# Mutating an antibody Fv against CsoR

The target is the copper-sensing transcriptional repressor CsoR from Thermotogota.

Target sequence: MQGVDNETRKAVLNRLKRIEGQIRGLQKMVENDRVCGDILTQVSAVNSALSKVSEMIVKGYTRKCVIEASKSGQIEELDTLIENIIKLRGV

Starting Fv, numbered sequentially along each chain: VH: QVQLVQSGAEVKKPGSSVKVSCKASGGSFEDYFISWVRQAPGQGLEYLGYILPFNDGANYNEKFKGRVTITADKSTSTAYMELSSLRSEDTAVYYCAREDDTETPDPGDLDVWGQGTMVTVSS VL: DVVMTQSPLSLPVTLGQPASISCRSSQSLVDRDGNDDLNWFQQRPGQSPRRLIYKASNRASGVPDRFSGSGSGTDFTLKISRVEAEDVGVYYCMQDRDVDLTFGQGTKLEIK

Every structure and effect here is computed by modelling and comparing interfaces, and none is measured.

## The heavy-chain loops at Lys17, Gln22 and Arg24

The first candidate puts arginine in place of H:Glu103 (H: and L: mark the binder's heavy and light chains; target residues have no prefix). Under this variant, interaction is predicted to be disfavoured. The CDR-H3 glutamate forms a salt bridge with Lys17, whereas arginine, itself positive, only grazes the lysine. A new bridge from H:Asp106 to Lys28 apparently fails to compensate. The starting Fv remains the reference, meaning the best design so far, on which each candidate is built.

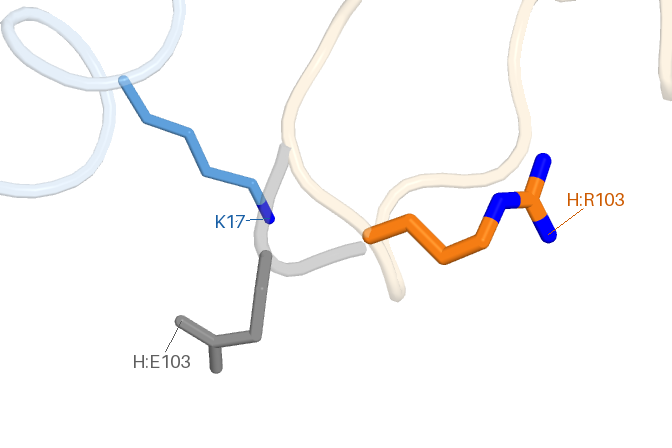
Arginine (orange) in place of H:Glu103 (gray), with the target's Lys17 in blue. Only one of the repeated predictions is pictured each time, with dashes for its possible hydrogen bonds; the description keeps to bonds found in a majority of the models.

Next come leucines in place of H:Phe33, H:Gly57 and H:Thr104. From what the model says, they likely diminish binding sharply. H:Phe33 originally rests against Arg18, Gly21 and Gln22, while the other two hardly reach the target. The mutant cannot be placed reliably, so its contacts offer no explanation.

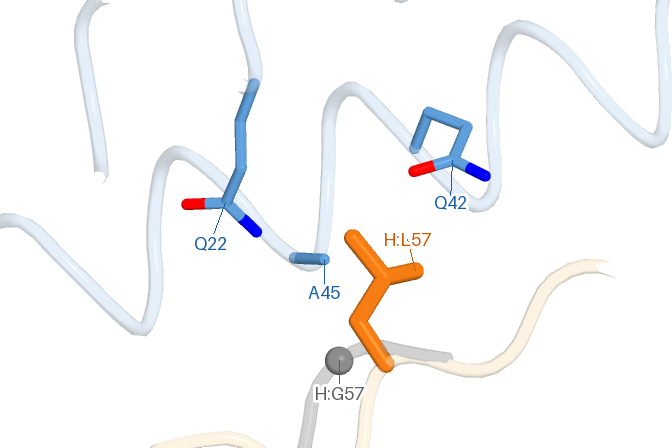
Leucine in place of H:Gly57, with Gln22, Gln42 and Ala45.

When methionine alone goes in place of H:Gly57, modelled binding weakens greatly. Again no dependable complex emerges. This CDR-H2 glycine just brushes Gln22 and Ala45, so there may be little room for a side chain, or the loop may need glycine's backbone flexibility.

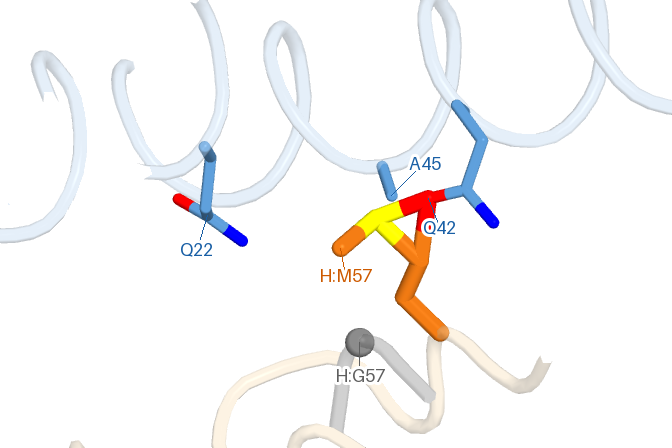
Methionine in place of H:Gly57, with Gln22, Gln42 and Ala45.

With the reference as the baseline, tyrosine in place of H:Thr104 raises predicted affinity and is carried forward. Threonine only skims Arg24, whereas the tyrosine hydrogen-bonds to it through its backbone. Contacts also shift around Lys52: H:Asn55 now leans on it, H:Phe54 loses a backbone hydrogen bond to it, and the like-charged H:Lys74 is no longer close.

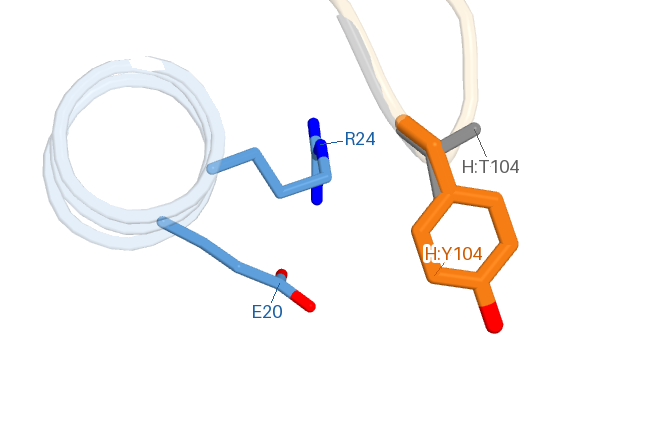
Tyrosine in place of H:Thr104, with Glu20 and Arg24.

For serine in place of H:Tyr104, the predicted verdict is a loss, so tyrosine stays. Serine keeps the backbone bond to Arg24, which means that bond alone is unlikely to explain tyrosine's advantage. The contacts around Lys52 revert, suggesting that the larger side chain influences how the whole Fv sits.

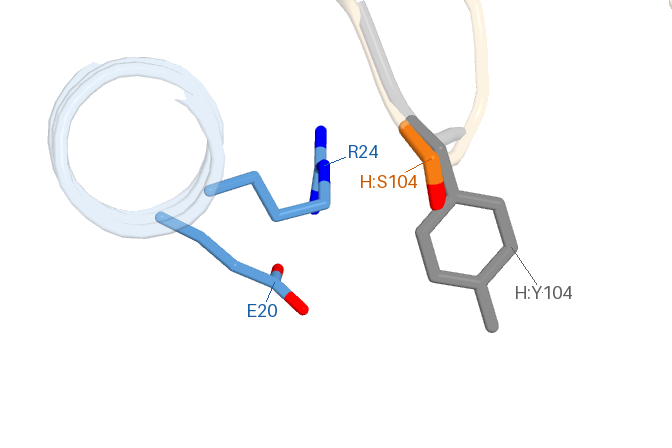
Serine in place of H:Tyr104, with Glu20 and Arg24.

Another candidate has phenylalanine in place of H:Gly57 and tryptophans in place of H:Tyr104 and H:Asp106. Interaction is predicted to be strongly disfavoured. The mutations remove the aspartate that pairs with Arg24 and again add bulk at the glycine. Either could hurt, but the model finds no trustworthy arrangement to inspect.

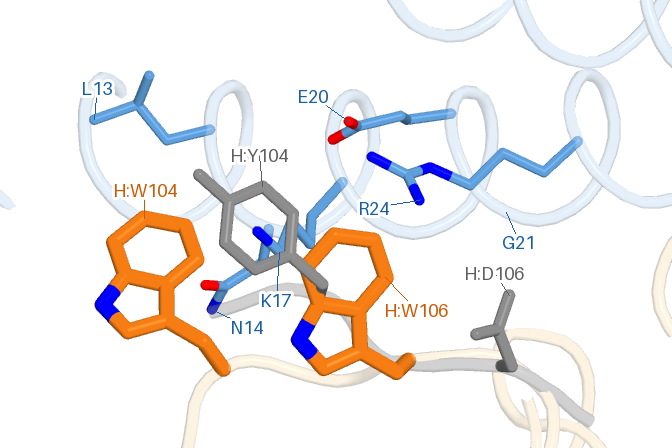
Tryptophans in place of H:Tyr104 and H:Asp106, with Lys17, Glu20 and Arg24.

## The surface around Arg15 and Arg18

Now take proline in place of H:Phe54, leucine in place of H:Gly57 and glutamate in place of H:Asp101. According to the model, this set likely diminishes binding by a wide margin. Proline still meets Arg15 but gives up the ring's contact with Ala49. Leucine settles against Ser44 and Ala45, while nearby H:Asn55 loses its packing on Ala49 and Lys52. The glutamate trades salt bridges with Lys17 and Arg18 for a hydrogen bond to Asn14, so preserving a charge need not preserve its partners.

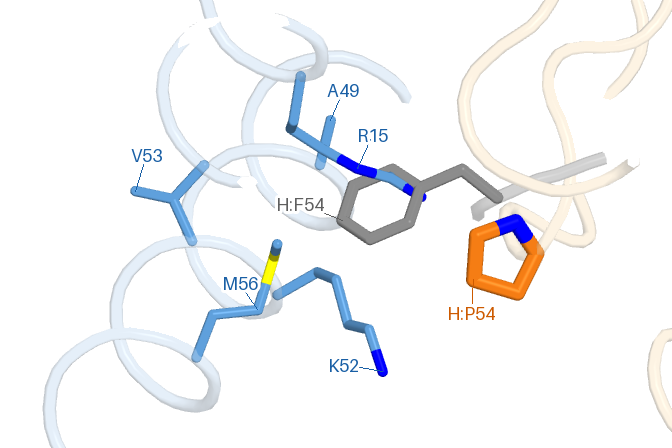
Proline in place of H:Phe54, with Arg15, Ala49 and Lys52.

With tyrosine in place of H:Phe33 and alanine in place of H:Gly57, binding is expected to weaken greatly. The new ring makes only glancing contact with Arg18 and Gln22, and alanine scarcely meets Gln42 and Ala45. H:Leu52 comes off Arg18 and H:Asn55 off Ala49 and Lys52. New salt bridges, including L:Asp33 to Arg24, seem unable to replace that packing.

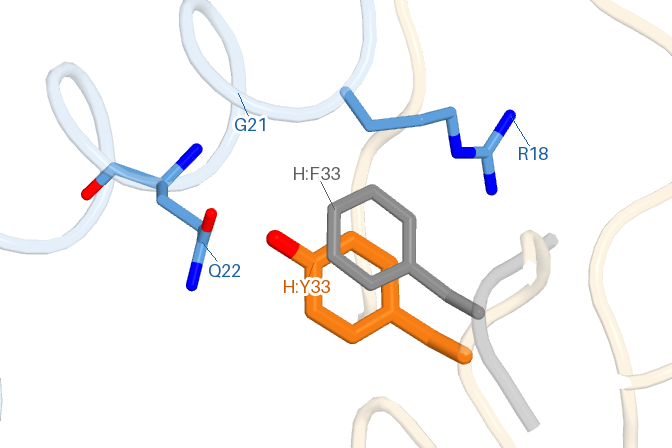
Tyrosine in place of H:Phe33, with Arg18, Gly21 and Gln22.

Relative to the reference, glutamate in place of H:Asp31 plus tyrosine in place of H:Asn59 raises computed affinity, and both are kept. The glutamate retains the packing against Arg15 and the backbone bond to Arg18, though not the Arg15 salt bridge. The tyrosine preserves contact with Gln42 and adds a hydrogen bond to Arg34, while H:Phe54 picks up Met56. The Arg34 bond is a plausible contributor, but neither mutation is tested alone.

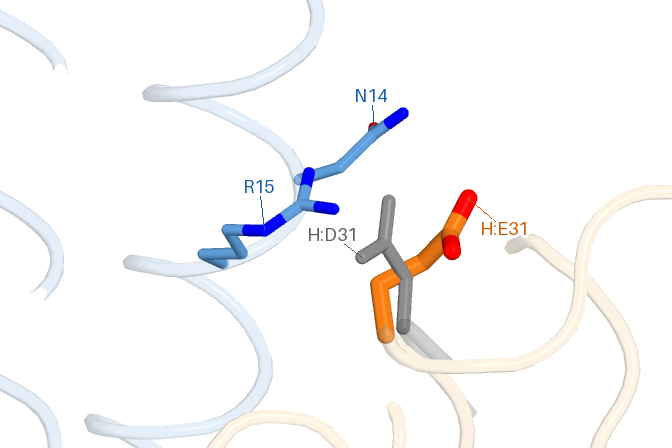
Glutamate in place of H:Asp31, with Asn14 and Arg15.

For glutamates in place of H:Phe33 and H:Tyr104, the modelled verdict is a large loss. H:Glu33 gains a salt bridge with Arg18 but forfeits the ring's packing, and H:Glu104 holds no lasting contact. H:Leu52 also leaves Arg18. Even on this basic surface, extra negative charge looks like a poor substitute for aromatic shape.

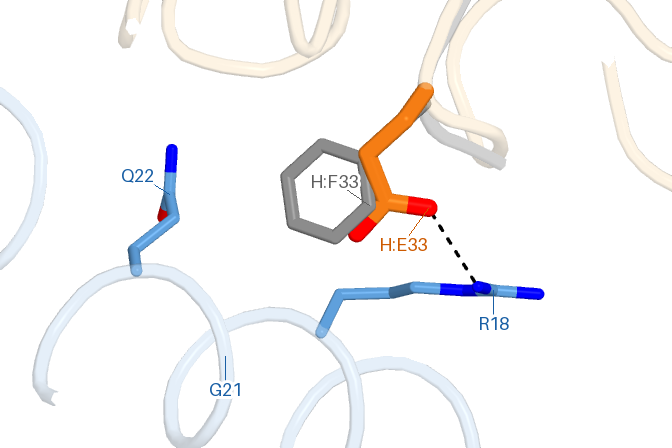
Glutamate in place of H:Phe33, with Arg18, Gly21 and Gln22.

Under a variant with only tyrosine in place of H:Phe33, interaction is predicted to be essentially unaffected, and the reference stands. The ring stays against Arg18, and the hydroxyl bonds to the backbone of Arg18 and Gln22, perhaps just repaying the cost of burying a polar group. This points to alanine at H:57 as the problem in the earlier pair, although the reference has since changed.

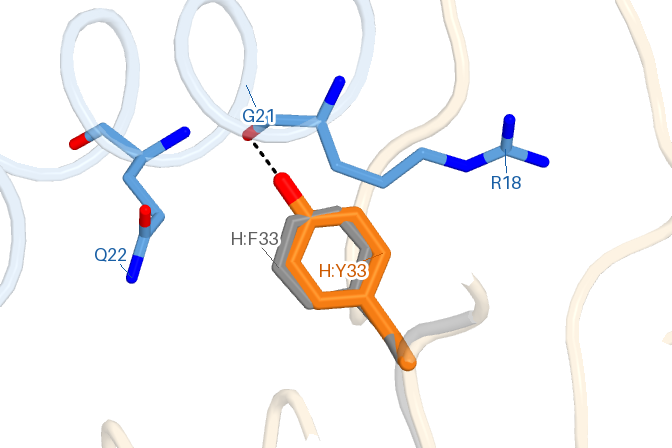
Tyrosine in place of H:Phe33, beside Arg18, Gly21 and Gln22.

## CDR-H1 and CDR-H2, from Arg18 across to Ala49

The next candidate combines tyrosine in place of H:Phe33, alanine in place of H:Asn55 and threonine in place of H:Ala58. From what the model says, it likely enhances binding, and it becomes the reference. Tyrosine bonds as it does alone, and threonine keeps the backbone bond to Gln42. Alanine retains only Ala49, shedding asparagine's contacts with Ala45, Ser48 and Lys52. Meanwhile H:Phe54 shifts from Val53 and Met56 to Ile19, and H:Tyr104 settles against Glu20. Better seating of those rings may explain the gain, but no single mutation can claim it.

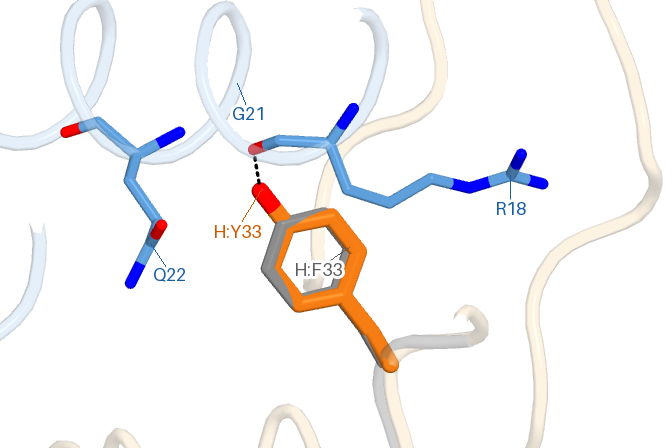
Tyrosine in place of H:Phe33, shown with Arg18, Gly21 and Gln22.

When alanine goes in place of H:Leu52, leucine in place of H:Phe54 and threonine in place of H:Tyr104, predicted binding weakens sharply. Each smaller side chain covers less of the target. H:Ala52 loses Arg18 and hardly reaches Gln22, H:Leu54 loses Ile19 and Ala49, and H:Thr104 loses Glu20 while keeping its backbone bond to Arg24. The combined loss of packing is the likely cause.

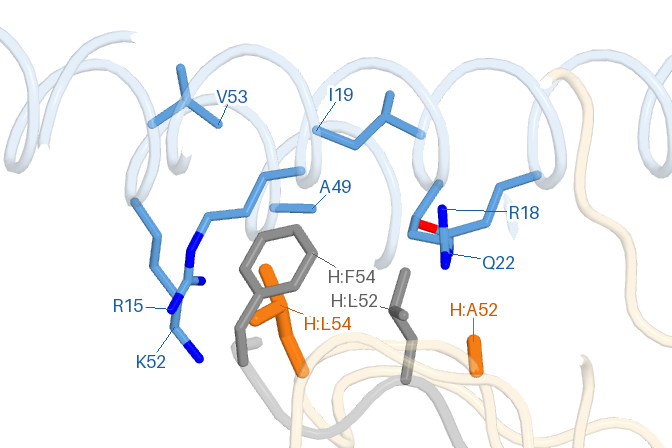
Leucine in place of H:Phe54 and alanine in place of H:Leu52, with Arg18, Ile19, Gln22 and Ala49.

Against the same reference, glutamate in place of H:Tyr33 with phenylalanine in place of H:Tyr104 greatly lowers expected affinity. The tyrosines engage Arg18, Gln22, Glu20 and Arg24 between them, whereas neither replacement keeps a stable contact. Glutamate at H:33 also features in an earlier large loss, so this says little about whether H:Tyr104 needs its hydroxyl.

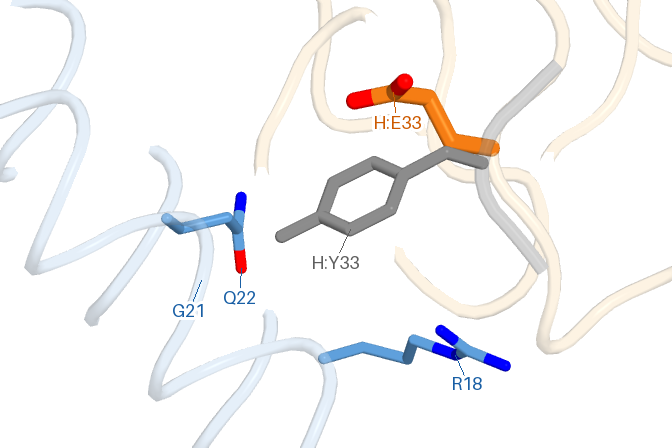
Glutamate in place of H:Tyr33, with Arg18, Gly21 and Gln22.

For arginine in place of H:Glu31 and isoleucine in place of H:Ala55, the computed verdict is a large loss. Arginine keeps the backbone bond to Arg18 but moves its packing from Arg15 to Asn14, and its charge sits close to both target arginines. Isoleucine adds contact with Ala45 and Lys52, yet H:Phe54 loses Ile19. Repulsion and crowding may both contribute.

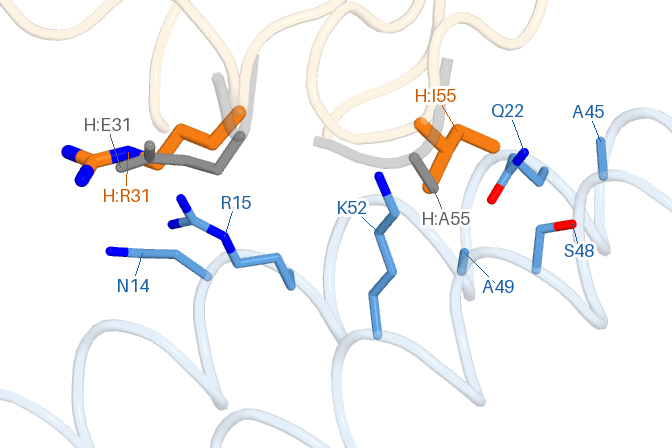
Arginine in place of H:Glu31 and isoleucine in place of H:Ala55, with Asn14, Arg15, Ala45, Ala49 and Lys52.

## The whole interface

The best design overall carries H:Glu31, H:Tyr33, H:Ala55, H:Thr58, H:Tyr59 and H:Tyr104. Its interface is modelled with confidence, and it is predicted to bind far better than the starting Fv.

Final sequence: VH: QVQLVQSGAEVKKPGSSVKVSCKASGGSFEEYYISWVRQAPGQGLEYLGYILPFADGTYYNEKFKGRVTITADKSTSTAYMELSSLRSEDTAVYYCAREDDTEYPDPGDLDVWGQGTMVTVSS VL: DVVMTQSPLSLPVTLGQPASISCRSSQSLVDRDGNDDLNWFQQRPGQSPRRLIYKASNRASGVPDRFSGSGSGTDFTLKISRVEAEDVGVYYCMQDRDVDLTFGQGTKLEIK

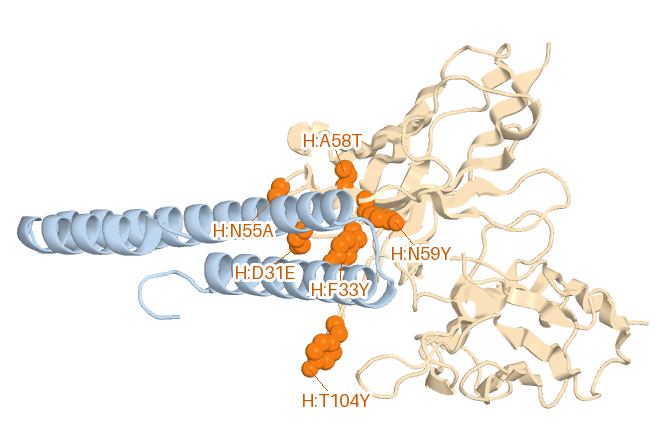
The final complex, with the target pale blue, the binder pale orange and the mutated side chains as orange spheres.

The predictions favour acidic side chains facing CsoR's basic helix: H:Glu30 at Arg15, H:Glu99 and H:Asp101 around Arg18, H:Glu103 near Lys17, and H:Asp106 at Arg24. They also favour substantial packing, with phenylalanine or tyrosine at H:33, leucine at H:52, phenylalanine at H:54 and tyrosine at H:104. Glycine is preferred at H:57, while alanine at H:55 and tyrosine at H:59 have support only in combination with other mutations.

The light chain is never mutated, so its preferences are untested. In the model it supplies nonpolar packing from L:Val99 against Gly25, Lys28 and Met29, along with salt bridges to the target's Glu31 and Arg34.

The predictions argue against adding a side chain at H:57, placing positive charge beside Arg15, Lys17 or Arg18, and exchanging the interface's aromatic rings for small or acidic residues.